A binder for the YcgL domain-containing protein Patl_2802 of Pseudoalteromonas atlantica faces a chemically mixed surface. The site combines aliphatic and aromatic side chains on strands with charged residues and loops whose backbone is open to hydrogen bonding. The problem is to cover the nonpolar groups while giving the polar ones partners in place of water.

Target sequence: MLNLLCAVYKSSKKADTYLYVPGRDDFSRVPESLMKMFGAPRFIMIMPIKKDRTLGQVDIQTLRDELTKNGFYLQLPPPEENLLKQHLAAQSPKD

Starting minibinder, 91 residues: MSEALRRVLAAMDSFGRSGEVPRSAEEFVAEVARRAGVSLAELERAFSPYLGPDELDLVMEQLYEAAARGPAEREPFLDMVRFLAYNLSPR

Structure prediction before any mutation:
């Protein structure tokens, strides 16, 4: 049975990176290595997931499927923003 | 995102930075609508591509609850606004 709600957390280490889990504080199915990269999670809100709608950046059906299958969903920033950020980081090693 | 939604999200950000403490979820939503220069109906329509009425109510109640905890809990409220602004951007 599909969950009707999920809990959203923000990464303390990576910008615009969010972790969705089936319930508040339910990190039991999140790989330890992912949690180390994600950092201390900061609770954002409980989000509804029972409707066939998109949250602009997130397809609700995909989110529901991943929560059911894996017990979490990791939202990363768009690739274009990642490439620009990586490019800028590569150009400023001085300090 | 629509101009109306942009104004609503900016109004939420402004509300969070003001330190105001709303007395009810209804008062919170009305004040956000007032700051955004939109009616309550326009606010609901601005979210409608992303959130239906029941979904919007759940989101607004959580924003209200964070704001109602007072100025010391301002950052959790602003984190919610940033999350919405990021995810309601088409792309």

Every structure and every verdict on binding here comes from computation, not experiment. Each mutant is built on the best design so far, called the parent, and compared with it.

## Mutant 1: positions 59 and 91

V to L at position 59 with R to Y at position 91: probably neutral, by prediction. The leucine keeps valine's contact with target M45 and also reaches P48. The tyrosine lies against target T54, G56 and Q57 and hydrogen-bonds to the backbone of the last two, which arginine only grazes. These added contacts bring no net advantage, and the parent stays.

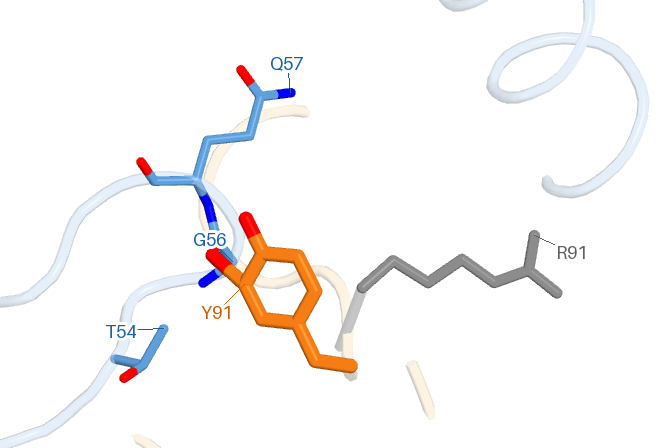
R to Y at position 91, with the old side chain gray, the new one orange, and target T54, G56 and Q57 blue. Only one of the repeated predictions is pictured each time, with dashes for its possible hydrogen bonds; the text follows the consensus of the predictions, so the two can differ.

## Mutant 2: positions 55 and 87

The predicted affinity conferred by E to L at position 55 and N to S at position 87 trails the parent's. Leucine touches target N3 and K50 as well as P48, but removes an acid near a lysine. Serine retains a backbone bond to target Q57 while losing asparagine's bonds to G56 and Q75. Either change could be responsible.

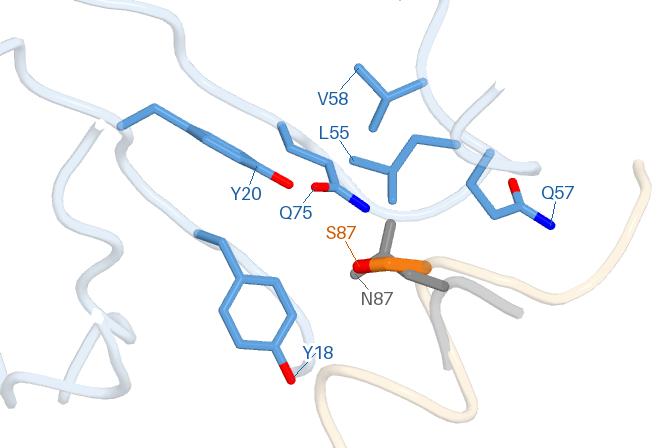
N to S at position 87, near target Y20, Q57 and Q75.

## Mutant 3: positions 55 and 87

In silico, E to D at position 55 with N to Q at position 87 should raise affinity. Aspartate stays against target P48 and adds a salt bridge to K50. Glutamine, longer than asparagine, keeps the hydrogen bond to target Q75, adds one to Y20 and touches L55. Both plausibly help, and both pass into the new parent.

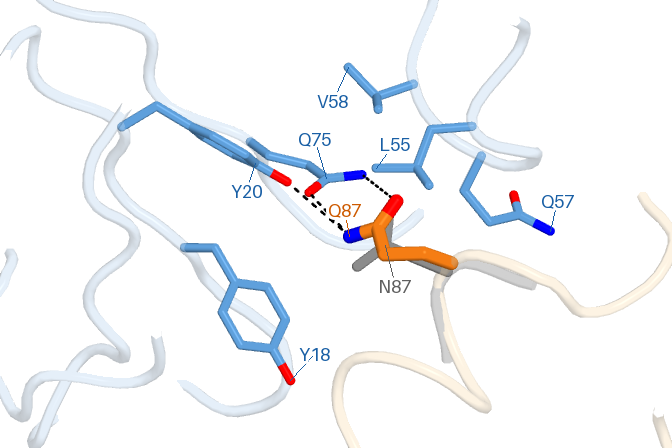
N to Q at position 87, among target Y20, L55, Q57 and Q75.

## Mutant 4: positions 49 and 87

With P to A at position 49 and Q to L at position 87, the modelled mutant seems to bind less strongly than the parent. Alanine loses proline's faint contact with target R53 and T54. Leucine meets target M47, L55 and V58 but cannot reproduce glutamine's bonds to Y20 and Q75. The salt bridge to target K50 also disappears. Lost polar contacts or a more flexible loop may explain the decline.

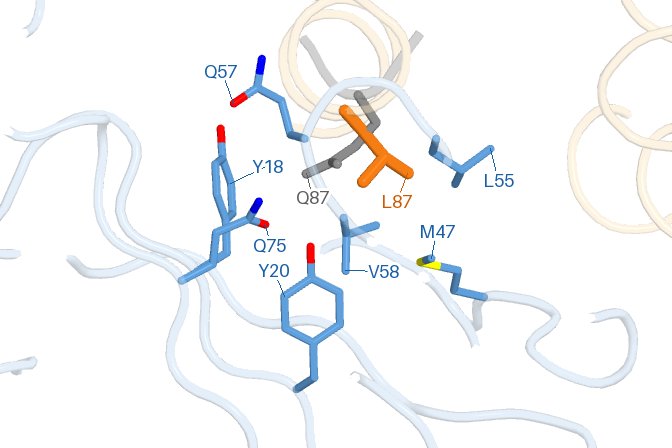
Q to L at position 87, with target Y20, M47, L55, V58 and Q75.

## Mutant 5: positions 50, 75 and 83

On changing Y to W at position 50, E to I at position 75 and F to M at position 83, predicted binding falls sharply. Tryptophan gives up tyrosine's contact with target L55, and isoleucine cannot keep the salt bridge to R42. The parent's F83 nestles among target V8, Y18, Y20, I44, M45 and M47, whereas methionine misses V8 and Y20. The cost cannot be divided among the three.

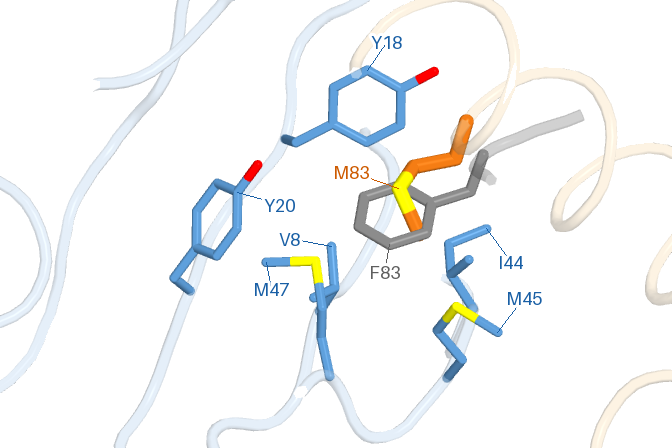
F to M at position 83, amid target V8, Y18, Y20, I44, M45 and M47.

## Mutant 6: positions 50, 90 and 91

Carrying Y to Q at position 50, P to S at position 90 and R to E at position 91, this mutant is expected to associate less readily than the parent. Glutamine reaches target T54 and the G56 backbone but leaves L55. Serine rests on target Q57, while glutamate finds no lasting partner. Uncovering the target leucine is one possible cost, and the bridge to target K50 is lost too.

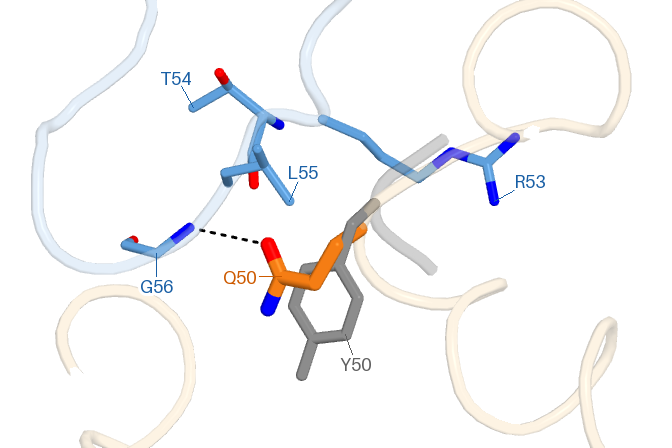
Y to Q at position 50, beside target R53, T54, L55 and G56.

## Mutant 7: positions 87, 88 and 89

Q to L at position 87, L to F at position 88 and S to E at position 89: probably a slightly better binder, as computed. Leucine trades side-chain hydrogen bonds for nonpolar contact with target L55 and V58. Phenylalanine firms up a marginal contact with target L55, and glutamate preserves the backbone bond to Q57. Since the same leucine appears in the less favored mutant 4, its companions seem to matter. All three changes are carried forward.

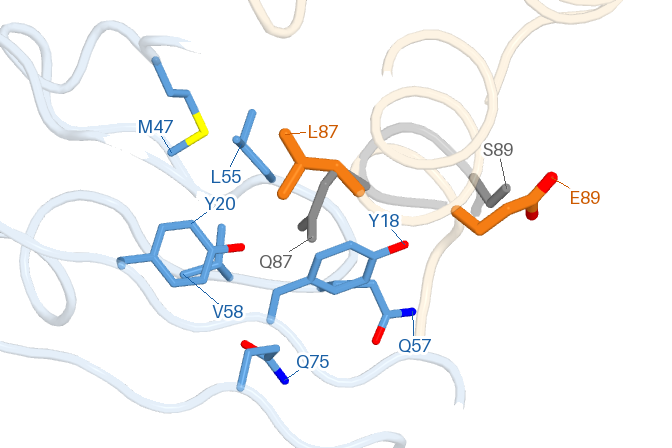
Q to L at position 87 and S to E at position 89, near target L55, Q57 and V58.

## Mutant 8: positions 62 and 88

The computed affinity conferred by Q to M at position 62 and F to D at position 88 falls far short of the parent's. Methionine still covers target M45 and I46, but lacks the amide that bonds to the I46 backbone. Aspartate abandons target L55 and puts a charge where a ring lay. Both changes plausibly mismatch their surroundings.

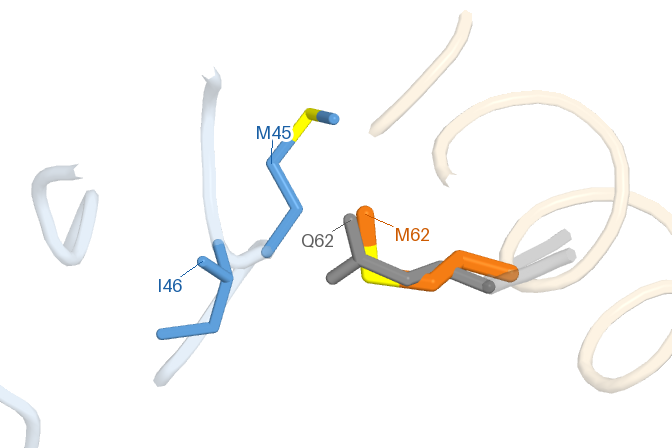
Q to M at position 62, beside target M45 and I46.

## Mutant 9: positions 83 and 91

In silico, F to M at position 83 with R to H at position 91 should greatly lower affinity. Methionine loses target Y18 and Y20, and histidine's new hydrogen bonds to target G56 and Q57 do not rescue the mutant. Together with mutant 5, this suggests that the tyrosine-lined patch prefers an aromatic ring, though neither mutant isolates the change.

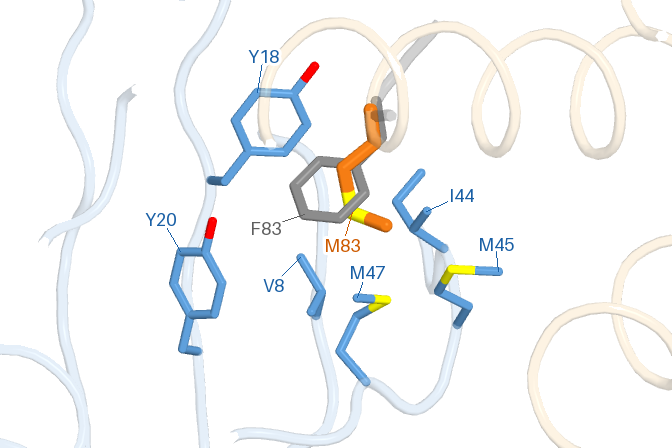
F to M at position 83, with target V8, Y18, Y20, I44, M45 and M47.

## Mutant 10: positions 55, 80 and 86

With D to E at position 55, M to Q at position 80 and Y to F at position 86, the modelled mutant seems to bind more strongly than the parent. Glutamate, still against target P48, forms a salt bridge with R53. Glutamine keeps methionine's contact with target I44, bonds to its backbone and reaches M45. Phenylalanine has the same neighbors as tyrosine, so the new polar contacts are the likelier source of the gain. This mutant becomes the parent.

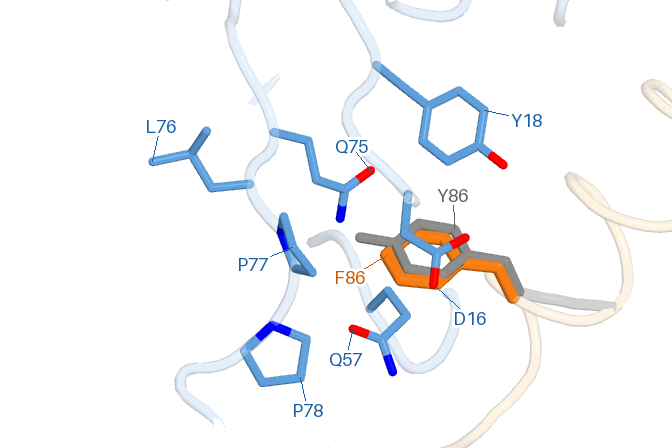
Y to F at position 86, among target D16, Y18, Q57 and Q75.

## Mutant 11: positions 82, 85 and 89

On changing R to E at position 82, A to L at position 85 and E to R at position 89, predicted binding stays about level. Glutamate turns repulsion from target K10 into a salt bridge, but lies near the acidic D16. The new arginine pairs with that aspartate, and leucine makes no persistent contact. Meanwhile the bridge to target R53 is lost. Gains and losses may cancel, and the parent is retained.

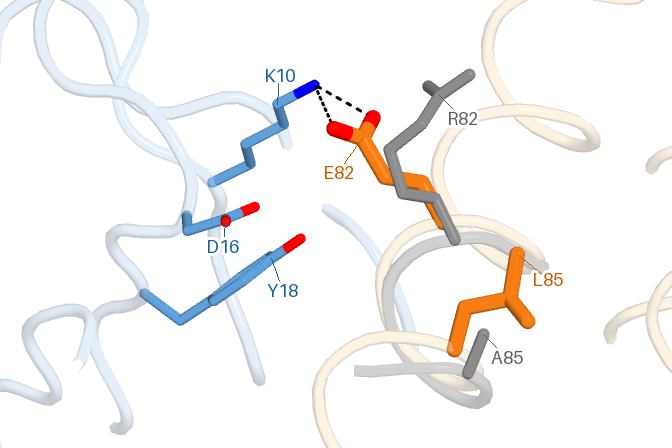
R to E at position 82 and A to L at position 85, with target K10, D16 and Y18.

## Mutant 12: positions 14, 77 and 86

Bearing S to E at position 14, F to Y at position 77 and F to Y at position 86, this mutant is predicted to associate less readily than the parent. The first two positions lack stable target contacts, so any effect there is presumably indirect. Binder Y86 keeps target Y18 and Q57 but loses D16 and Q75, and the bridge to target R53 opens. The contacts single out no cause.

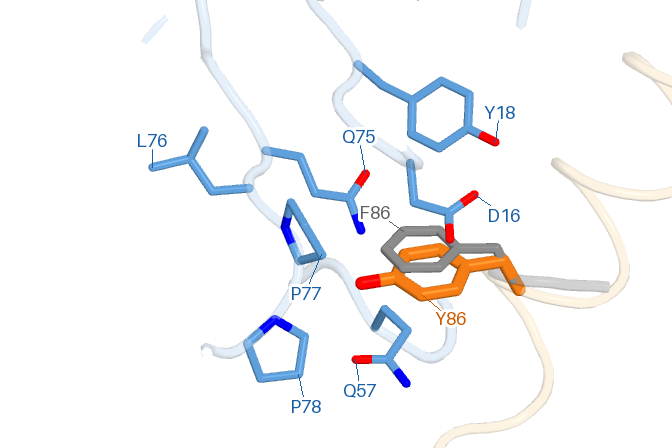
F to Y at position 86, near target D16, Y18, Q57 and Q75.

## Mutant 13: positions 55, 89 and 90

E to Q at position 55, E to L at position 89 and P to N at position 90: probably a much worse binder, by prediction. Glutamine bonds to the backbone of target P48 but, being neutral, forfeits the salt bridge to R53. Leucine loses the backbone bond to target Q57, and asparagine, like proline, only brushes the target. The missing charge echoes mutant 2, although a rearranged tail could also contribute.

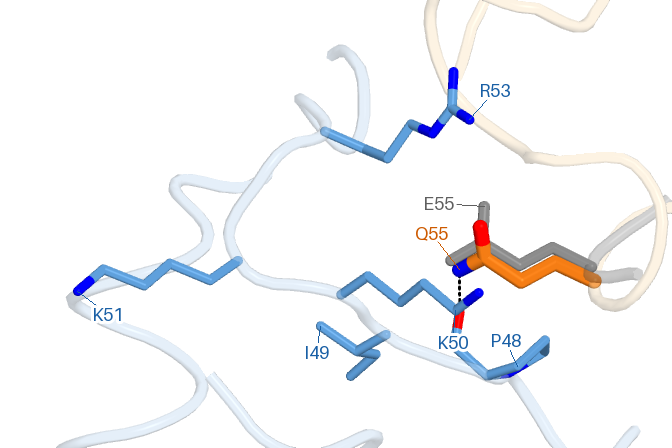
E to Q at position 55, beside target P48, K50 and R53.

## Mutant 14: positions 73, 86 and 89

The expected affinity conferred by E to D at position 73, F to Y at position 86 and E to S at position 89 roughly equals the parent's. Position 73 remains off the interface. Tyrosine leaves target D16 but hydrogen-bonds to Q57 and the L76 backbone, while serine maintains backbone bonding to Q57. Tyrosine at 86 thus appears tolerable in this company, though the parent stands.

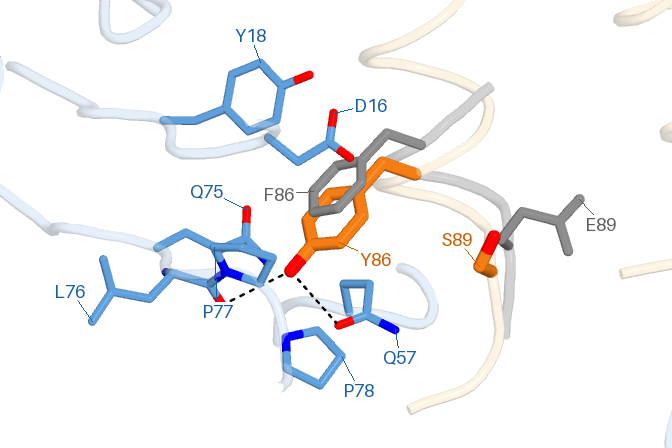
F to Y at position 86 and E to S at position 89, with target Y18, Q57, Q75 and L76.

## Mutant 15: positions 50 and 80

In silico, Y to Q at position 50 with Q to M at position 80 should lower affinity substantially. Binder Q50 touches target T54, losing both the L55 contact and the backbone bond to R53. Methionine covers target I44 and M45 without bonding to the I44 backbone. Each change removes a hydrogen bond, and the two may share the cost.

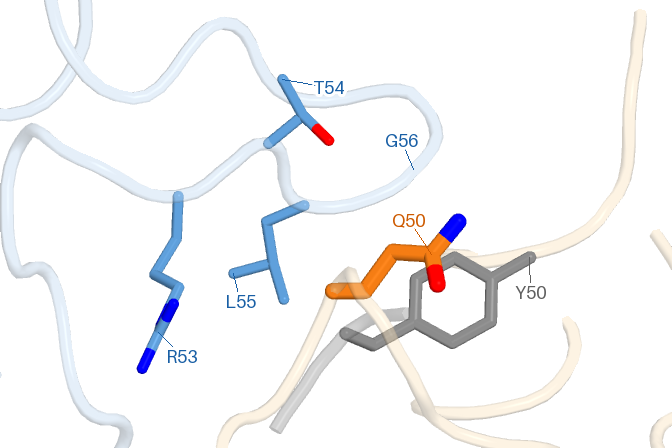
Y to Q at position 50, near target R53, T54, L55 and G56.

## The resulting design

The best design is mutant 10, predicted to bind far better than the start. It differs by Q80, F86, L87, F88 and E89, position 55 having returned to glutamate.

Final sequence: MSEALRRVLAAMDSFGRSGEVPRSAEEFVAEVARRAGVSLAELERAFSPYLGPDELDLVMEQLYEAAARGPAEREPFLDQVRFLAFLFEPR

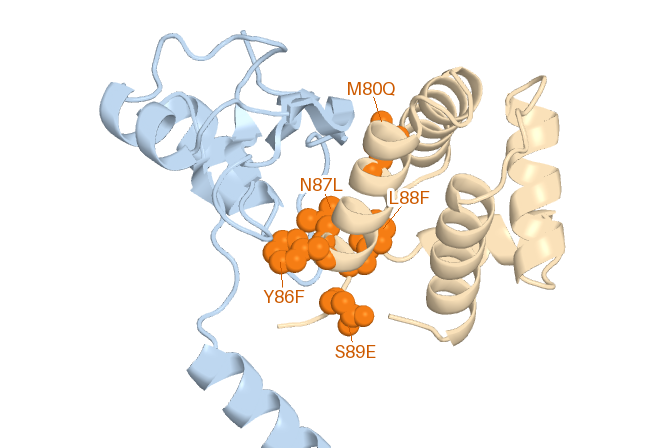
The whole final complex, with the target pale blue, the binder pale orange and side chains that differ from the start as orange spheres.

Because the changes come in groups, preferences at single positions remain inferences. The predictions favor phenylalanine at binder position 83, against the target's nonpolar strands, and tyrosine at 50, against target L55. Position 86 accepts phenylalanine or tyrosine, and 87 accepts glutamine or, alongside F88 and E89, leucine. Around this core, the favored design places glutamines at 62 and 80 to bond with the target backbone at I46 and I44, and its own backbone at 87 and 89 to bond with target Q57. Acids at binder positions 55, 75 and 79 complement target R53, R42 and K10.

The predictions disfavor designs with methionine at 83 or 62, glutamine or tryptophan at 50, aspartate at 88, or a neutral residue at 55. Extra contacts from position 91 show no clear benefit.